The target is an ArnR1-like winged helix-turn-helix domain-containing protein from Thermoplasmata, or possibly one domain of it.

Target sequence: MADHHVMEKPDLYVVSRLLDRLWRQNGPMLKTRLQVASNINYDVFKKYLVWMTEHGLVRIEDSDDGHERVVLTQKGEQAYAKLINWINEVIHNRAPT

Starting minibinder: SEEIRRRLRRQFNLGMDLFELLGDLDVLRTAIASYDRAVEAAPDVADAELRRMRRRVQRALDEAEQ

Predicted structure:
């Protein structure tokens, strides 16, 4: 069913958007709320979530209400800071020089 | 100019950091391509530090692609 190890190289812009939503939440975020906030379809979102979990950027929490929540890890915070800076550098380099 | 060198150093450093954190090789390729374009346009951009950084990044890319 799900193709484990199918996630090829992720789009770092998408990763940064997911991390940004989690950073702004400043606490556990409902998985469904994160998916809606990311404005990507569920199949793509699921692949990114698996990839981010495997790389230690987030973890999944079960809560008393039976819903899964996504939590930004310390490594995820570090990756977020680096990604924001990288994307800004790439945007500057897109202008012809 | 020195602003161009500063930007290239930041890209090399960020590329290596992201490679180590995420395993992403395209950030390394992007940093190398930016350096090569800049040096092609203005060869004096390539100071000793930038040449060293390119070598390090290229080595990391080569090893990861084996």

All structures here are models, and every effect on binding is a computed estimate that no experiment has checked.

Each mutant is compared with the working design, the best binder so far, which at first is the starting one. We begin with G15R+V27L. Binder G15, in helix 1, grazes target W86, and V27, in helix 2, rests against the same ring. By the model, this mutant is far less likely to bind. It has no reliable placement on the target, so its new contacts are unknown. Both swaps add bulk, which may crowd the tryptophan.

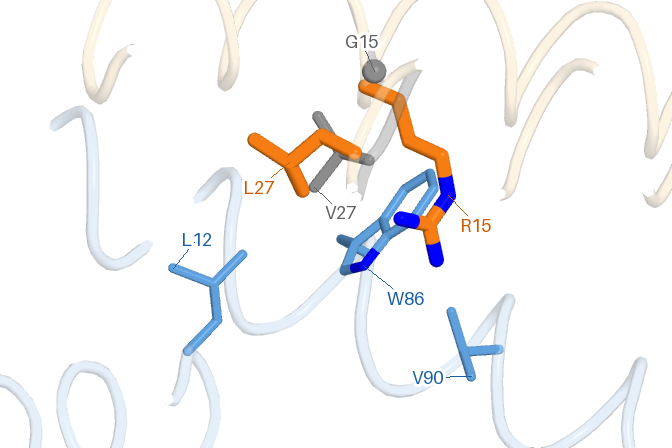
G15R+V27L laid onto the working design's pose near target L12, W86 and V90, with old side chains gray, new ones orange and target residues blue. The close-ups each come from a single predicted structure, whose polar contacts are dashed; a bond that most other predictions lack is treated as absent in the text.

In L21R+D24E+S34T, binder L21 starts out against target K75 and A79, with a backbone hydrogen bond to K75. The loop residue D24 touches target L12, and S34 has no steady partner. The swaps are predicted to be harmful, and the binding mode becomes uncertain. Arginine at 21 would put positive charge beside a lysine, a plausible cost.

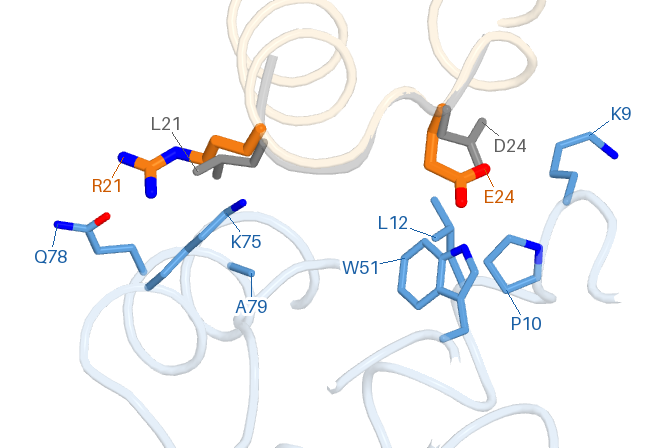
L21R and D24E superimposed on the working design's pose, with target K9, L12, K75 and A79.

L14M+D17T alters the middle of helix 1, where L14 lies against target K82, N85 and W86, and D17 forms a salt bridge with K82. The modelled interface deteriorates, leaving no dependable pose. Threonine cannot keep the charge pair and suits helices rather poorly, though the more flexible methionine could also contribute.

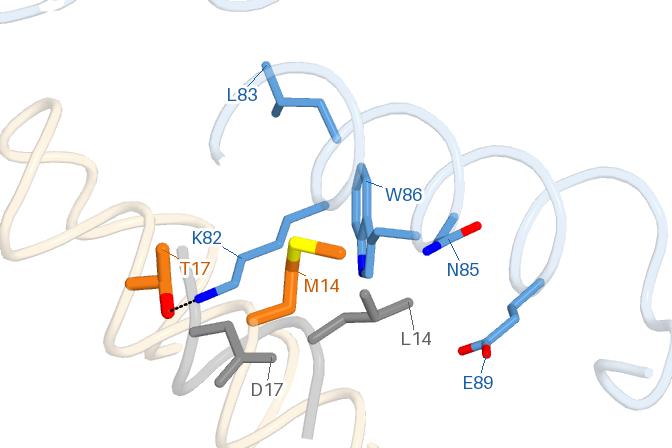
L14M+D17T beside target K82, N85, W86 and E89.

Next comes L18E+D24S. Binder L18 nestles among target K82, L83 and W86, while D24 meets L12. This pair is predicted to destabilize the complex severely, and the model cannot place the binder with confidence. A likely reason is that glutamate would have to give up water to sit in a largely nonpolar site.

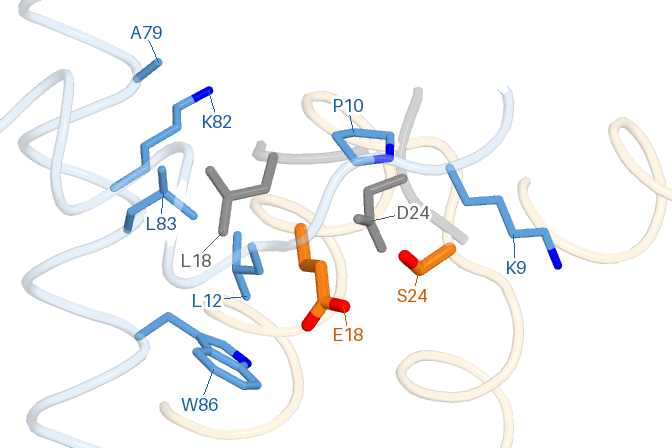
L18E+D24S with target K9, L12, K82, L83 and W86.

R7Y+R10Y+L18A replaces that same leucine and two arginines: R7 hydrogen-bonds to target N93, and R10 pairs with target E89. Predicted binding becomes much less likely, with no settled pose. Tyrosine cannot make a salt bridge, and alanine would leave a gap beside target L83 and W86. Either loss could matter.

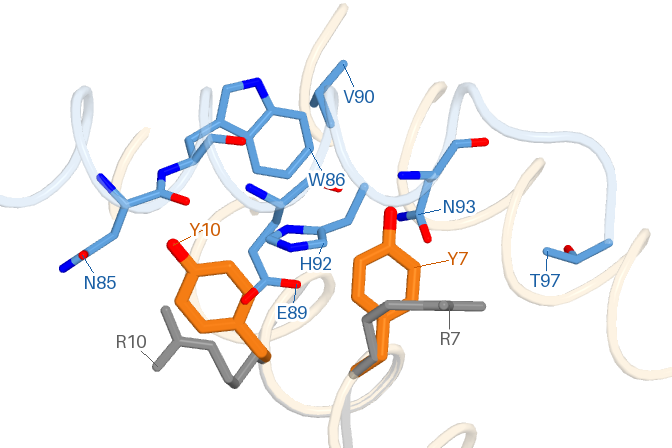
R7Y and R10Y laid onto the working design's pose near target W86, E89 and N93.

With Q11A+D17E+V27A, the residues replaced are Q11, which brushes target W86 and E89, D17, the partner of target K82, and V27, which leans on W86. The model rates the mutant less likely to bind and finds no clear arrangement for it. Glutamate preserves the charge at 17 but lengthens its reach, and the alanines may cover too little of the tryptophan.

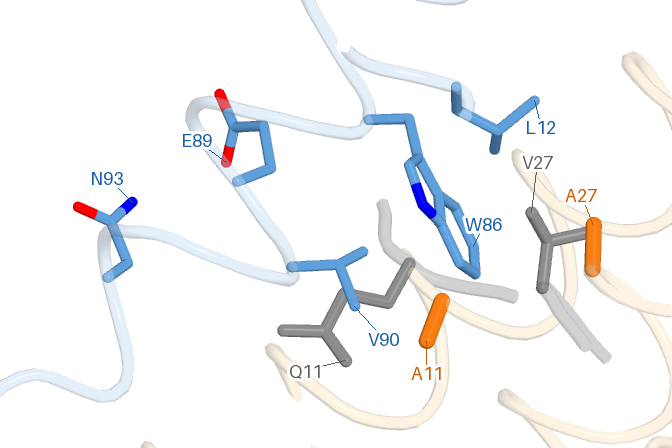
Q11A and V27A near target L12, W86, E89 and V90.

R7Y+L21W puts aromatic rings in place of R7, the hydrogen-bond partner of target N93, and L21, which rests on target K75 and A79. The change is predicted to be harmful. Without a trustworthy pose, we can only infer that tryptophan may be too broad for the leucine's site, or that tyrosine stands in poorly for arginine.

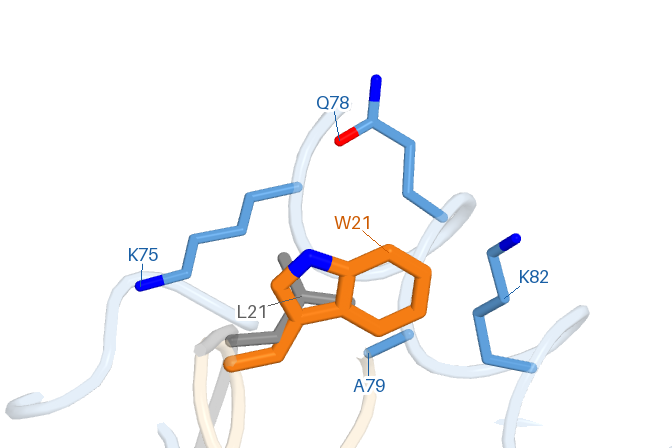
L21W overlaid on the working design's pose beside target K75, Q78, A79 and K82.

R7H+L21Q revisits those positions, and their contacts with target N93, K75 and A79, using polar side chains. The modelled interface deteriorates sharply, and no convincing pose remains. Histidine is shorter than arginine and mostly uncharged, while glutamine offers less nonpolar surface than leucine. Position 21 may need both leucine's shape and its hydrophobicity.

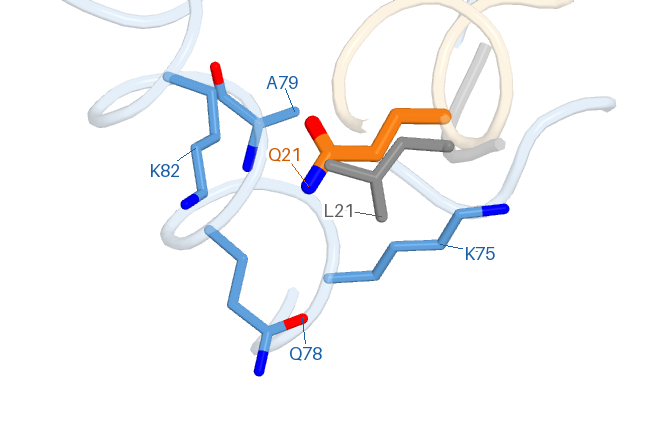
L21Q overlaid on the working design's pose beside target K75, Q78, A79 and K82.

Now consider Q11H+L22W+D24F. Binder L22 fits against target W51, L57 and L83, and a backbone hydrogen bond links it to H55. Q11 lightly touches target W86 and E89, and D24 touches L12. The swaps are predicted to destabilize the complex, whose geometry becomes unclear. The patch around L22 is hydrophobic, but it may lack room for a tryptophan.

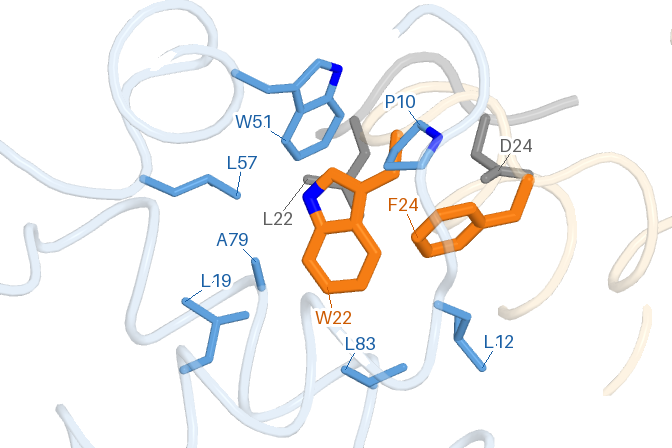
L22W and D24F among target L12, W51, L57 and L83.

R7Y+D24W+D26E acts on the edges of the interface, where R7 meets target N93, D24 meets L12, and D26 forms a salt bridge with K9. By the model, binding is less likely, and the placement is unreliable. Glutamate could in principle still pair with K9, so the new rings are plausible culprits, though neither is tested alone.

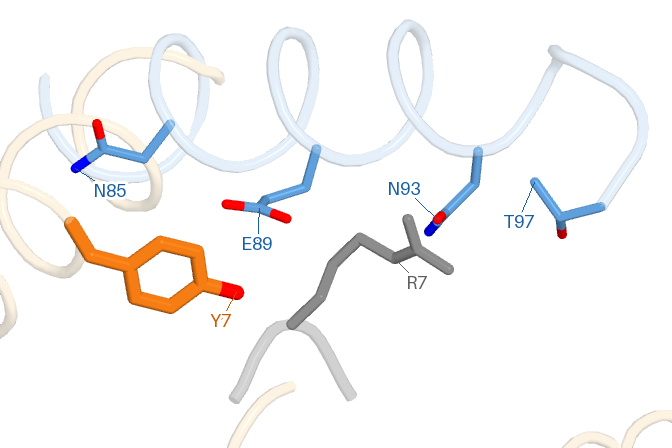
R7Y set onto the working design's pose near target N85, E89 and N93.

I4L+S34R changes one residue in each of the first two helices, neither in steady contact with the target. The modelled interface improves greatly, and this mutant becomes the working design. L4 still has no regular partner, but R34 lies against target V90 and hydrogen-bonds to its backbone. Arginine can reach much farther than serine and donate to a carbonyl oxygen, which probably explains the gain, although a contribution from I4L cannot be excluded.

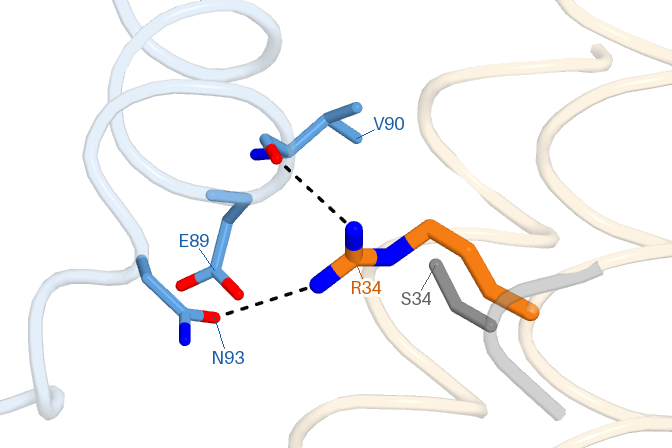
S34R beside target E89, V90 and N93.

In this working design, Q11 rests on target V90, L14 contacts target K82, N85, W86 and E89, and A31 just reaches W86. Q11R+L14F+A31Y replaces all three. It is predicted to be very harmful, and the model no longer settles on a pose. Every swap enlarges a side chain near W86 or V90, so overcrowding is a reasonable inference.

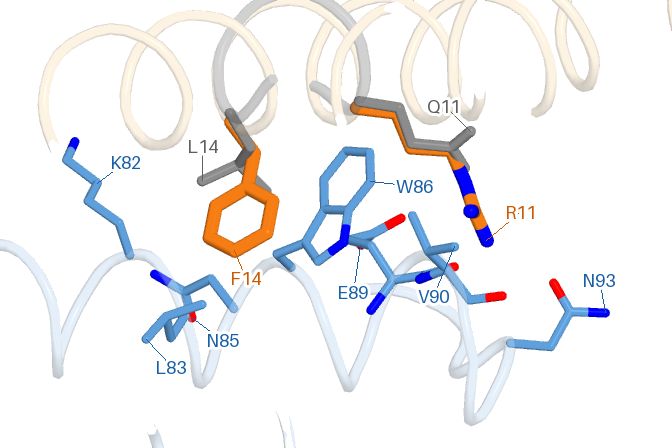
L14F and Q11R laid onto the working design's pose near target K82, W86, E89 and V90.

F19H+L25E exchanges hydrophobic residues in helices 1 and 2, neither of which holds a contact with the target. The pair is predicted to stabilize the complex and is carried forward. H19 and E25 make no steady target contacts either, so the interface does not explain the result. Polar side chains may simply suit these spots on the binder better.

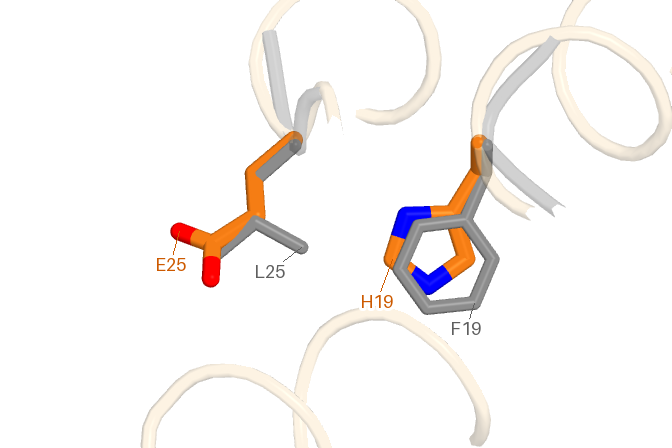
F19H+L25E, with no target residue close enough to be drawn.

N13Q+D44E lengthens two side chains, one in helix 1 and one in a loop, both without a regular target partner. The swaps are predicted to be harmless but bring no clear benefit, so the working design stays as it is. The new residues also lack steady contacts, although elsewhere binder D26 now packs against target K9. Little change is understandable when the chemistry is preserved away from the interface.

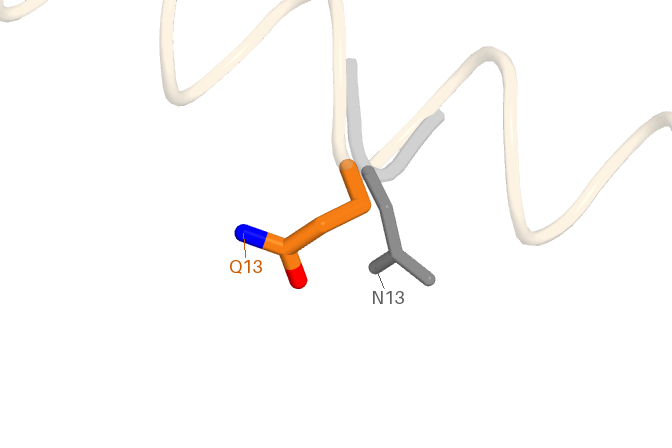
N13Q, with no target residue near enough to appear.

At this stage R7 forms a salt bridge with target E89, L21 lies against target K75, Q78 and A79, and D26 only skims target K9. R7F+L21F+D26R makes the binder far less likely to bind, by the model, and leaves its position in doubt. Phenylalanine gives up the charge pair at 7 and may fit poorly at 21, while R26 would face a like charge.

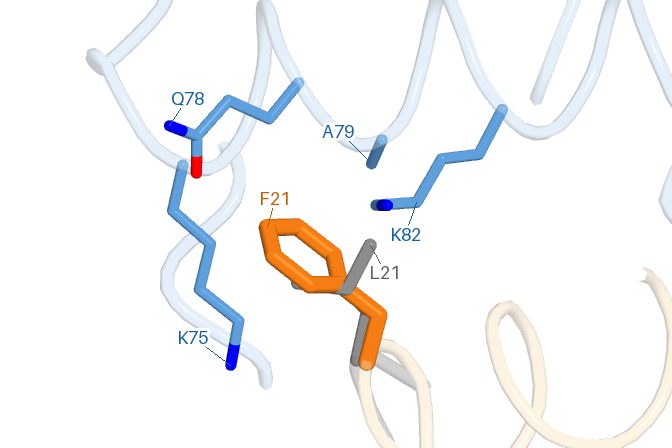
L21F beside target K75, Q78, A79 and K82.

L18D+A31W changes the leucine held among target K82, L83 and W86, and the alanine at the fringe of W86. A large destabilization is predicted, with no credible pose. Aspartate would bring charge into a nonpolar site and tends to weaken helices. Tryptophan at 31 may also be too bulky, as tyrosine may have been.

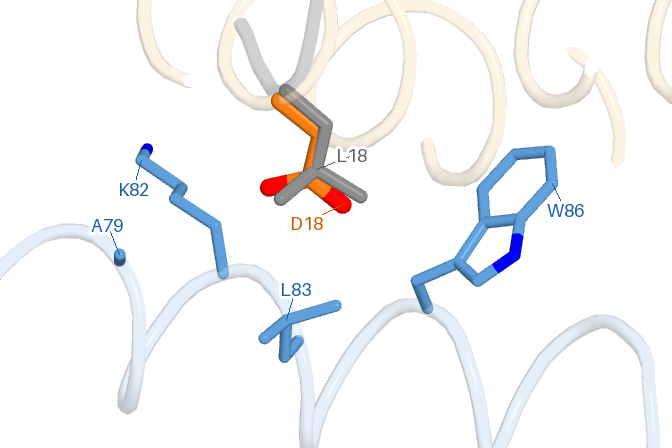
L18D superimposed on the working design's pose among target A79, K82, L83 and W86.

L18F+D24S again replaces the leucine against target K82, L83 and W86, along with D24, now only faintly touching target L12. The modelled interface deteriorates badly, and the binding mode is unresolved. Acidic, small and aromatic replacements at 18 have all appeared in much poorer mutants, suggesting that shape matters as well as hydrophobicity. Each came with other swaps, however, and D24S could share the blame here.

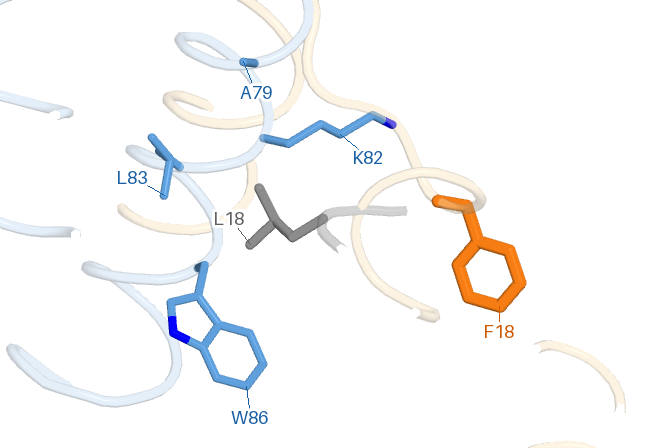
L18F superimposed on the working design's pose among target A79, K82, L83 and W86.

R7Y+G15M+V27M replaces the arginine paired with target E89, the glycine that grazes target W86 and the valine that rests on it. The combination is predicted to be very harmful and yields no firm pose. Besides losing the salt bridge, it enlarges positions 15 and 27 together, as G15R+V27L did. Space around W86 seems limited even for flexible side chains.

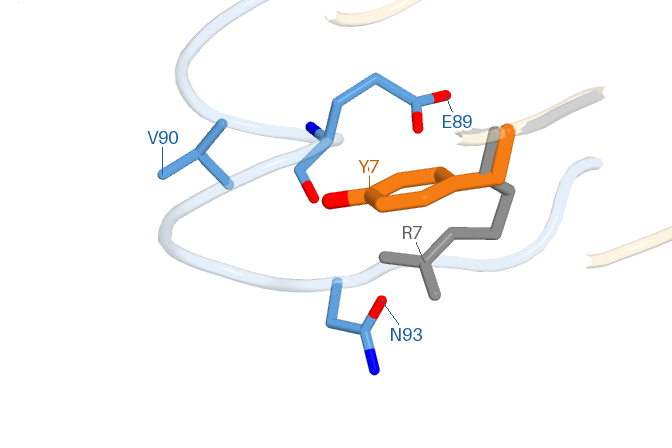
R7Y laid onto the working design's pose near target E89, V90 and N93.

N13Q+R37E+E40A changes one position in helix 1 and two in helix 2, none with a steady target contact. The model finds this mutant more likely to bind, and it becomes the working design. The new residues have no steady partners either, so contacts cannot account for the gain. N13Q made little difference alongside D44E, which tentatively points to the helix 2 swaps, perhaps through charge balance or alanine's preference for helices.

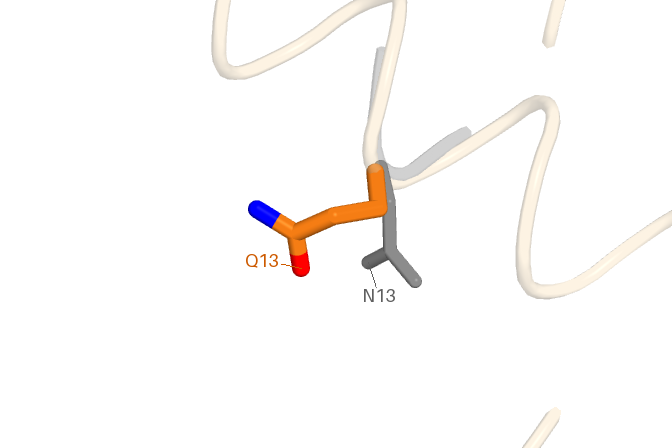
N13Q, with no target residue within drawing range.

The best design overall carries I4L+N13Q+F19H+L25E+S34R+R37E+E40A. Its interface is modelled with confidence, and it is predicted to be far more likely to bind than the starting design.

Final minibinder: SEELRRRLRRQFQLGMDLHELLGDEDVLRTAIARYDEAVAAAPDVADAELRRMRRRVQRALDEAEQ

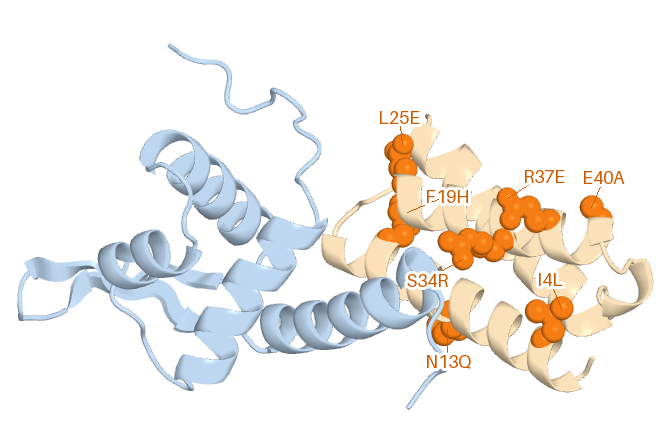
The whole final complex, with the target pale blue, the binder pale orange and side chains that differ from the start as orange spheres.

For this target, the predictions favor a closely fitted nonpolar core. Binder L14 and L18 lie against target W86, with V27 and T30 joining them from helix 2. L21 covers target K75, Q78 and A79, and L22 meets W51, L57 and L83. Keep leucine at 14, 18, 21 and 22, valine at 27, and small residues at 15 and 31.

Around that core, the models favor complementary charges and long hydrogen-bond donors. Aspartates at binder 17 and 26 pair with target K82 and K9, and R10 pairs with E89. In the final model R7 reaches the backbone of target N93 and R94, while Q11 and R34 rest on V90, with R34 also bonding to its backbone. That arginine is the only retained swap with a steady target contact of its own.

The predictions argue against extra bulk around target W86, charged or aromatic replacements for the core leucines, and rings in place of binder R7. Because swaps always came in groups, these are patterns and not isolated effects. Every predicted gain came from changing positions that had no steady target contact, while keeping the residues that already formed the interface.